# Fitting a nanobody to proteasome assembly chaperone 3

How can a binder suit a surface where oily side chains lie beside amides and positive charges? Burying the oily groups is generally favorable, but polar groups need new partners when they lose their water. A largely helical site on proteasome assembly chaperone 3, from Neognathae, poses this problem.

Target sequence: MAASPIVPSKRREEAVRGVRTEVVCTAFSNSILVVVTQYGKMGTLVYVDPDTVGDNIGRPSLSTKVLLGKDEPLVHVCAKNLVAFVSQEAGNKPVLLAMALKDKTMEGIQALREVIRSCQVW

Starting nanobody: QGQLVESGGGLVQPGGSLRLSCADAGDHAELMSMAWYRQAPGKERELVARIAADERTDYADFVKGRFTISRDNAKSTLYLQMNSLKPEDTAMYYCARSDLYELTGNYDYWGQGTRVTVSA

Predicted structure:
Amino acid sequence: MAASPIVPSKRREEAVRGVRTEVVCTAFSNSILVVVTQYGKMGTLVYVDPDTVGDNIGRPSLSTKVLLGKDEPLVHVCAKNLVAFVSQEAGNKPVLLAMALKDKTMEGIQALREVIRSCQVW
Amino acid sequence: QGQLVESGGGLVQPGGSLRLSCADAGDHAELMSMAWYRQAPGKERELVARIAADERTDYADFVKGRFTISRDNAKSTLYLQMNSLKPEDTAMYYCARSDLYELTGNYDYWGQGTRVTVSA
Repeated sequence: MAASPIVPSKRREEAVRGVRTEVVCTAFSNSILVVVTQYGKMGTLVYVDPDTVGDNIGRPSLSTKVLLGKDEPLVHVCAKNLVAFVSQEAGNKPVLLAMALKDKTMEGIQALREVIRSCQVW
Repeated sequence: QGQLVESGGGLVQPGGSLRLSCADAGDHAELMSMAWYRQAPGKERELVARIAADERTDYADFVKGRFTISRDNAKSTLYLQMNSLKPEDTAMYYCARSDLYELTGNYDYWGQGTRVTVSA
């Protein structure tokens, strides 16, 4: 068997709390790409950066920047909570997140994190 | 421009009580962790209490059971019930909100503060 792919990628499609959901995770050398869609479309593109200014009590903070799509507060909340664990477990790598969510509740986001974990490539 | 507005501060005698409120106009307050911080003149800002999205709480050691953090998600309001107040509790009290659900991390949004003065 040859070595692992230079750009490892995993995909999963399943119903999450009754909503058809597709997830793709792809590992690049410096970053992780995560796609989570409940609409069959790429949705909003958000750059999630663990390298923020300011030393706060506890862990390093995350910052988010909407690269494409509507920039509204809920996008940043969903993005951070979806992939904070990805960034941390990958060794503080930034995450490029494409998301199109129907279920933006805390429970919906927590369930989506489990699907992302099943696509672990980091 | 803060979305967080604190109220309920004032002058109180030692041993007295105050209830601080923080109105959060954000669309997702019930999904995030929040905290109360305080800053006395000449001192650094310090954590008083924090509450996670699932309502787990954490308190600074100096609180010693005197303060209680709580939230009412239907009203998008965070509270700090402060009992048995001491002169050393005199400070500006700030409400803070994180975009994360869990207790740890930085706070992304801050209020302007409400003043608490404890003196005879």

All structures and binding outcomes here come from computed models of the complex, not from measurements. Each design edits the reference, the best nanobody so far, and residues are numbered sequentially along each chain.

## Design 1

Problem: What follows from changing histidine 28 to asparagine and leucine 100 to alanine?

Solution: Predicted binding is reduced. In the reference, His28 in the CDR1 loop rests on target Leu74, and Leu100 in CDR3 on target Lys80. Smaller side chains may sacrifice this packing, but the variant cannot be placed reliably.

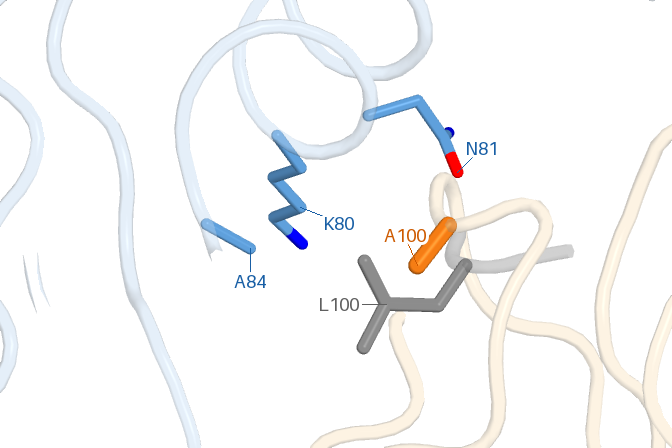
Leucine 100 to alanine near target Lys80 and Asn81, with the old side chain gray, the new orange and target residues blue. The close-ups each come from a single predicted structure, whose polar contacts are dashed; the text counts only contacts that most of the models share.

## Design 2

Problem: What about glutamate 55 to glycine in CDR2, with glycine 105 to aspartate in CDR3?

Solution: Predicted binding improves, making this the reference. Position 55 has no stable contact either way, while Asp105 now meets target Arg59, whose positive charge may suit it. Binder Leu100 gains packing on target Asn81 and binder Glu102 a hydrogen bond to target Gln110, although binder Met32 loses its packing on target Val77. Neither edit can be credited alone.

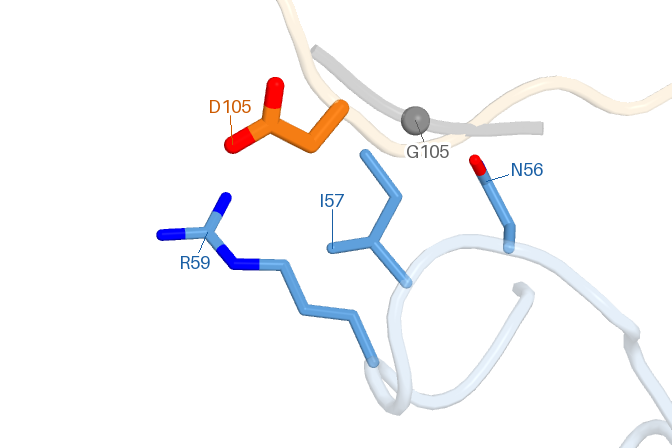
Glycine 105 to aspartate near target Asn56, Ile57 and Arg59.

## Design 3

Problem: How does CDR3 respond to tyrosine 107 to methionine and aspartate 108 to serine?

Solution: The calculation disfavors the pair. Tyr107 only grazes target Asn56 and Ser61, whereas Asp108 forms a salt bridge with target Lys80. Losing that charge is a plausible cost, though the new contacts are uncertain.

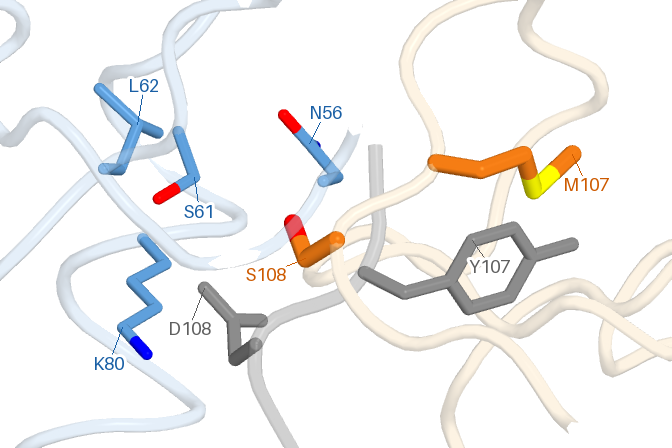
Tyrosine 107 to methionine and aspartate 108 to serine near target Ser61 and Lys80.

## Design 4

Problem: What does glutamate 102 to glycine do in CDR3?

Solution: It is predicted to diminish binding sharply. Glu102 hydrogen-bonds to target Gln110 and forms a salt bridge with target Arg113. Glycine has no side chain for either role, and no dependable complex emerges.

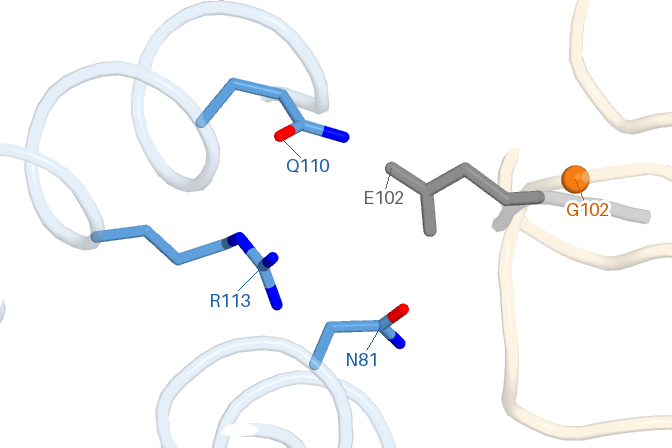
Glutamate 102 to glycine near target Gln110 and Arg113.

## Design 5

Problem: And glutamate 102 to aspartate?

Solution: Predicted binding is greatly reduced. Aspartate keeps the charge but is one carbon shorter. Its placement is uncertain, but the result suggests that reaching target Gln110 and Arg113 takes glutamate's length.

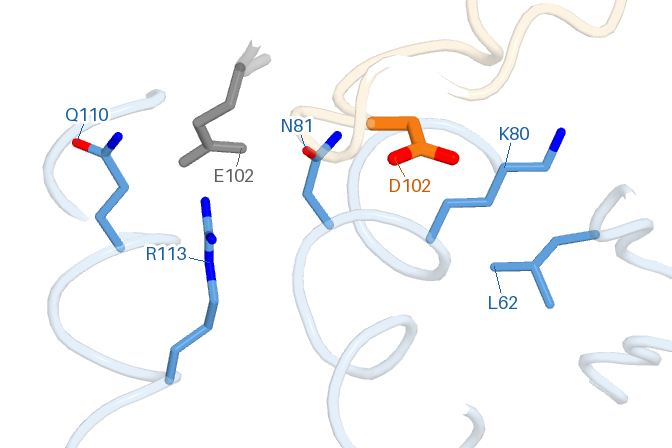
Glutamate 102 to aspartate, laid onto the reference pose near target Gln110 and Arg113.

## Design 6

Problem: How do glutamate 102 to tryptophan and aspartate 105 to tyrosine fare?

Solution: They are disfavored by the calculation, which settles on no clear arrangement. Neutral rings replace the acids facing target Arg113 and Arg59, probably giving up charge attraction.

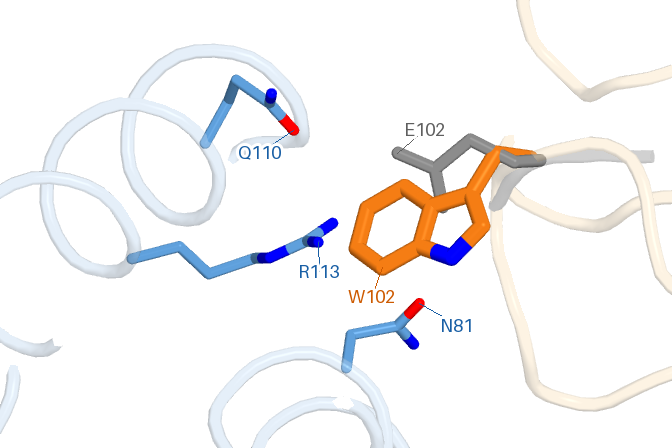
Glutamate 102 to tryptophan near target Gln110 and Arg113.

## Design 7

Problem: What happens with glutamate 102 to asparagine?

Solution: Predicted binding falls steeply. Asparagine can hydrogen-bond, but it is shorter and cannot form a salt bridge with target Arg113. Without a trustworthy pose, that explanation remains an inference.

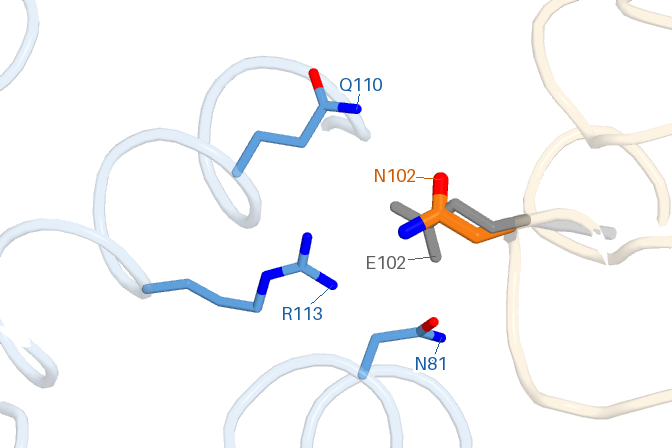
Glutamate 102 to asparagine near target Gln110 and Arg113.

## Design 8

Problem: What comes of aspartate 99 to glycine and asparagine 106 to arginine, both in CDR3?

Solution: The calculation strongly disfavors them and leaves the geometry unresolved. Asp99 pairs with target Lys80 and makes a backbone hydrogen bond to target Asn81, while Asn106 merely brushes target Pro60. Removing an acid and adding a positive charge probably suits this basic patch poorly.

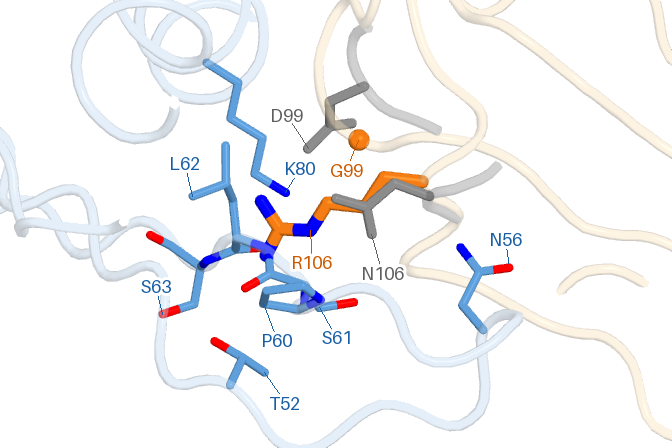
Aspartate 99 to glycine and asparagine 106 to arginine, laid onto the reference pose near target Pro60 and Lys80.

## Design 9

Problem: How about leucine 100 to tyrosine with glutamate 102 to lysine?

Solution: The pair is predicted to diminish binding greatly. Leu100 lies against target Lys80 and Asn81, where a ring may fit badly, and Lys102 could repel target Arg113. The model is too uncertain to show either effect.

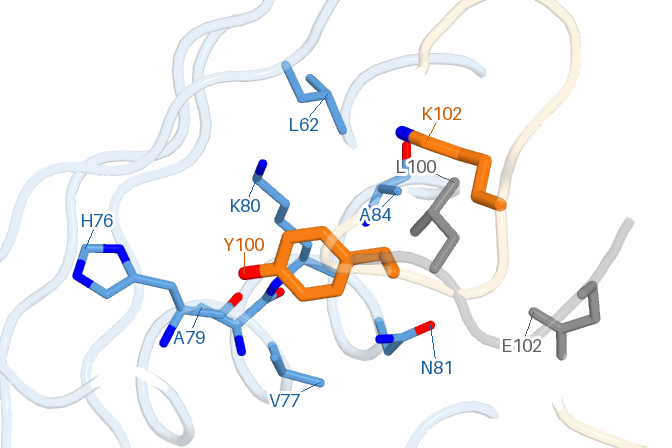
Leucine 100 to tyrosine and glutamate 102 to lysine, laid onto the reference pose near target Lys80 and Asn81.

## Design 10

Problem: What is the effect of aspartate 27 to valine in CDR1 and tyrosine 101 to serine in CDR3?

Solution: Predicted binding is reduced, with no reliable placement. Asp27 touches target Pro73, while Tyr101 covers target Asn81, Met106 and Ile109 and makes a backbone hydrogen bond to that asparagine. Serine is probably too small to replace the ring.

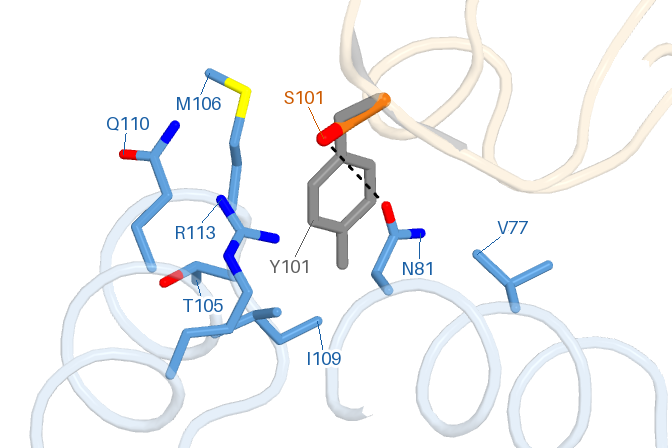
Tyrosine 101 to serine near target Asn81, Met106 and Ile109.

## Design 11

Problem: Where do tyrosine 101 to glycine and aspartate 108 to glutamate lead?

Solution: This design is disfavored by the calculation. Glycine removes the ring lying on target Met106 and Ile109, while glutamate lengthens the acid facing target Lys80. The new contacts are unclear, and the two effects cannot be separated.

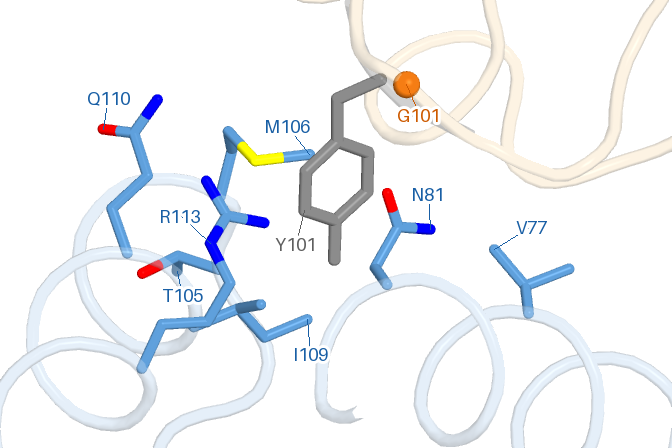
Tyrosine 101 to glycine near target Asn81, Met106 and Ile109.

## Design 12

Problem: What results from aspartate 99 to glutamate and tyrosine 107 to valine?

Solution: Together they are predicted to boost binding greatly, and both enter the reference. Glu99 keeps the salt bridge to target Lys80 and the backbone bond to target Asn81, and adds packing on target Val77, plausibly through its extra carbon. Val107 only skims target Ser61. Binder Leu31 also gains contact with target Val77, and framework Trp110 packs against and hydrogen-bonds to target Asp55. The credit belongs to the pair.

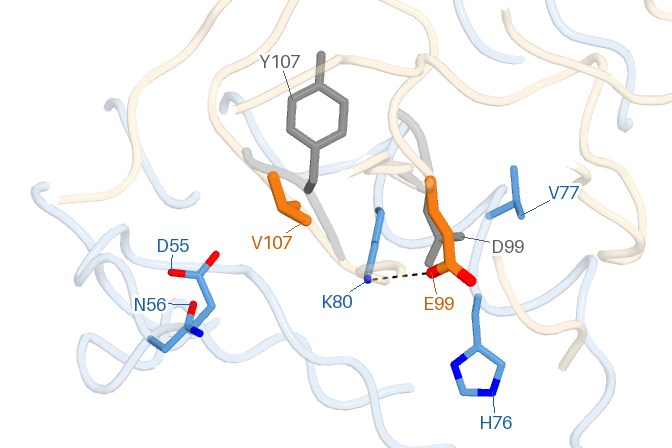
Aspartate 99 to glutamate and tyrosine 107 to valine near target Asp55, Val77 and Lys80.

## Design 13

Problem: What does tyrosine 101 to valine do alone?

Solution: Predicted binding drops sharply, and no convincing pose remains. In the reference, Tyr101 spans target Asn81, Met106, Ile109 and Gln110. Valine is oily but short, so hydrophobicity alone appears insufficient.

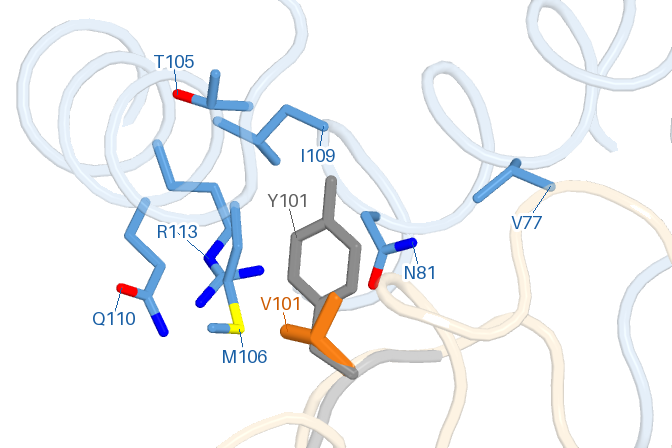
Tyrosine 101 to valine near target Met106, Ile109 and Gln110.

## Design 14

Problem: What about methionine 32 to tyrosine in CDR1, with tyrosine 101 to isoleucine?

Solution: The calculation strongly disfavors the combination. Met32 has only a glancing contact with target Val77. Branched isoleucine may fail to mimic a flat ring, though Tyr32 could also contribute, and neither can be located with confidence.

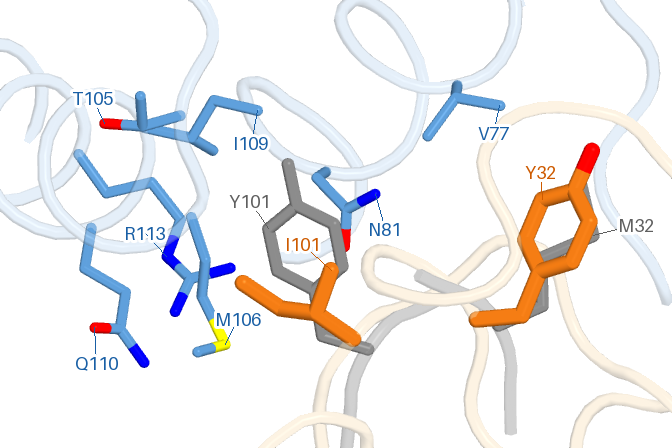
Methionine 32 to tyrosine and tyrosine 101 to isoleucine near target Val77 and Met106.

## Design 15

Problem: How do tyrosine 101 to histidine and glutamate 102 to alanine compare with the reference?

Solution: Predicted binding is reduced. His101 retains the backbone bond and packing on target Asn81, Met106 and Ile109, and adds a hydrogen bond to that asparagine, suggesting that another ring can partly substitute. However, it misses target Gln110, Ala102 holds neither of glutamate's partners, and binder His28 leaves target Pro73.

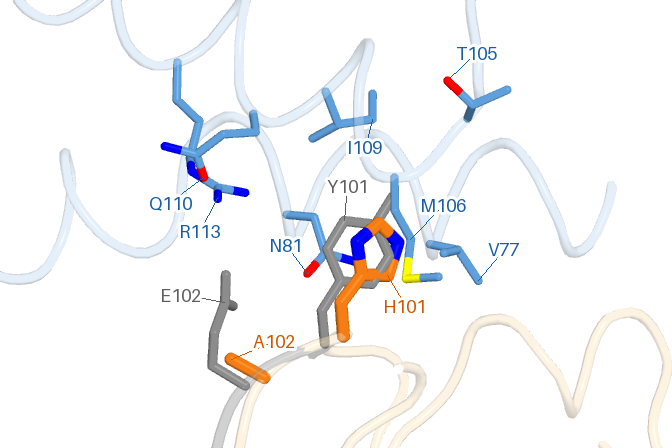
Tyrosine 101 to histidine and glutamate 102 to alanine near target Asn81, Gln110 and Arg113.

## Design 16

Problem: What happens with leucine 100 to tyrosine by itself?

Solution: The edit is predicted to diminish binding greatly. Tyr100 still rests on target Lys80 but loses target Asn81, and binder His28 slips off target Pro73. Leucine's smaller shape seems to fit this helix better.

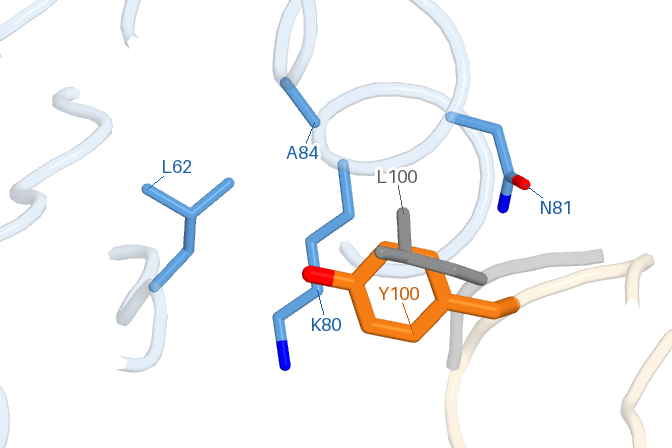
Leucine 100 to tyrosine near target Lys80, Asn81 and Ala84.

## Design 17

Problem: What follows from leucine 31 to tyrosine in CDR1 and glutamate 99 to glutamine?

Solution: Predicted binding is much reduced. Tyr31 keeps target Val77 and Met106 and adds target Leu74, but binder Asp27 and His28 lose target Pro73. Gln99 makes a hydrogen bond to target Lys80 in place of the salt bridge. Lost charge, a displaced CDR1 or both may be responsible.

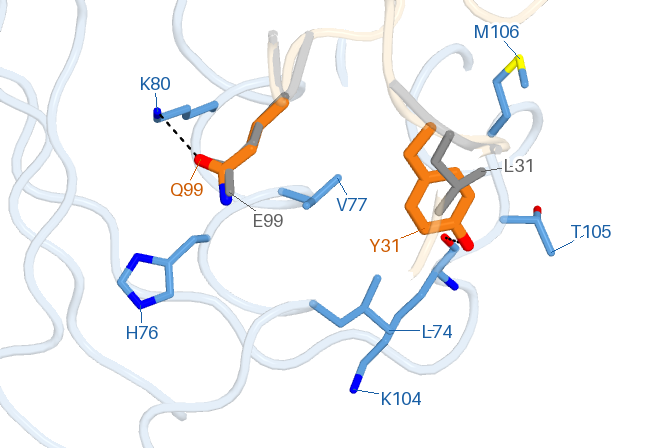
Leucine 31 to tyrosine and glutamate 99 to glutamine near target Leu74, Val77 and Lys80.

## Design 18

Problem: What does alanine 29 to phenylalanine do in CDR1?

Solution: It is favored by the calculation and joins the reference. Neither side chain has a lasting target contact, and binder Trp110 loses its hold on target Asp55, so the contacts do not explain the gain.

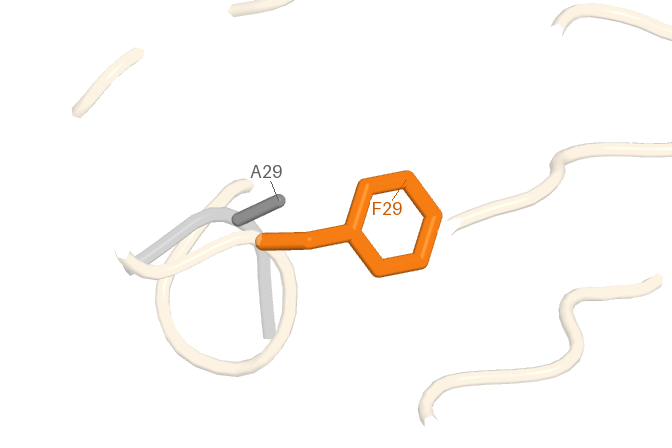
Alanine 29 to phenylalanine, with no target residue close enough to draw.

## What this target wants

Design 18 is the best overall, with predicted binding far better than the start's. It carries alanine 29 to phenylalanine, glutamate 55 to glycine, aspartate 99 to glutamate, glycine 105 to aspartate and tyrosine 107 to valine.

Final nanobody: QGQLVESGGGLVQPGGSLRLSCADAGDHFELMSMAWYRQAPGKERELVARIAADGRTDYADFVKGRFTISRDNAKSTLYLQMNSLKPEDTAMYYCARSELYELTDNVDYWGQGTRVTVSA

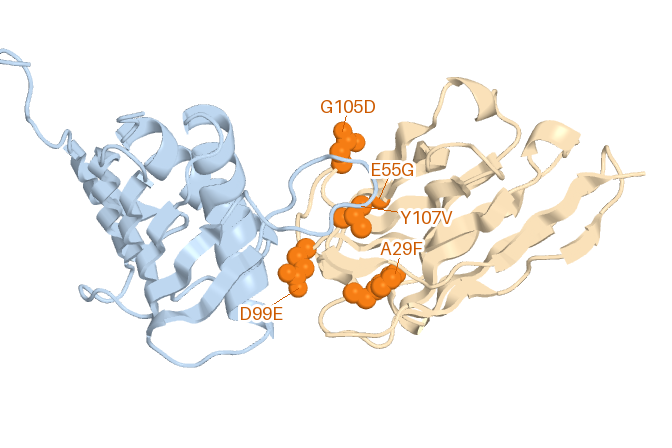
The final complex, with the target pale blue, the binder pale orange and side chains that differ from the start as orange spheres.

The predictions favor a CDR3 that meets the target's positive charges with acids: Glu99 and Asp108 for target Lys80, Glu102 for target Arg113, and Asp105 beside target Arg59. Among these acids, they favor leucine at 100 against the helix and tyrosine at 101 across target Asn81, Met106 and Ile109. Single edits support positions 100, 101 and 102 most directly, while evidence for the other acids comes from pairs. In CDR1, Asp27, His28 and Leu31 cover the target's oily Pro73, Leu74, Val77 and Met106.

The calculations argue against removing the CDR3 acids, shortening Glu102, adding positive charge to that loop, placing tyrosine at 100, or replacing the ring at 101 with a small or branched side chain.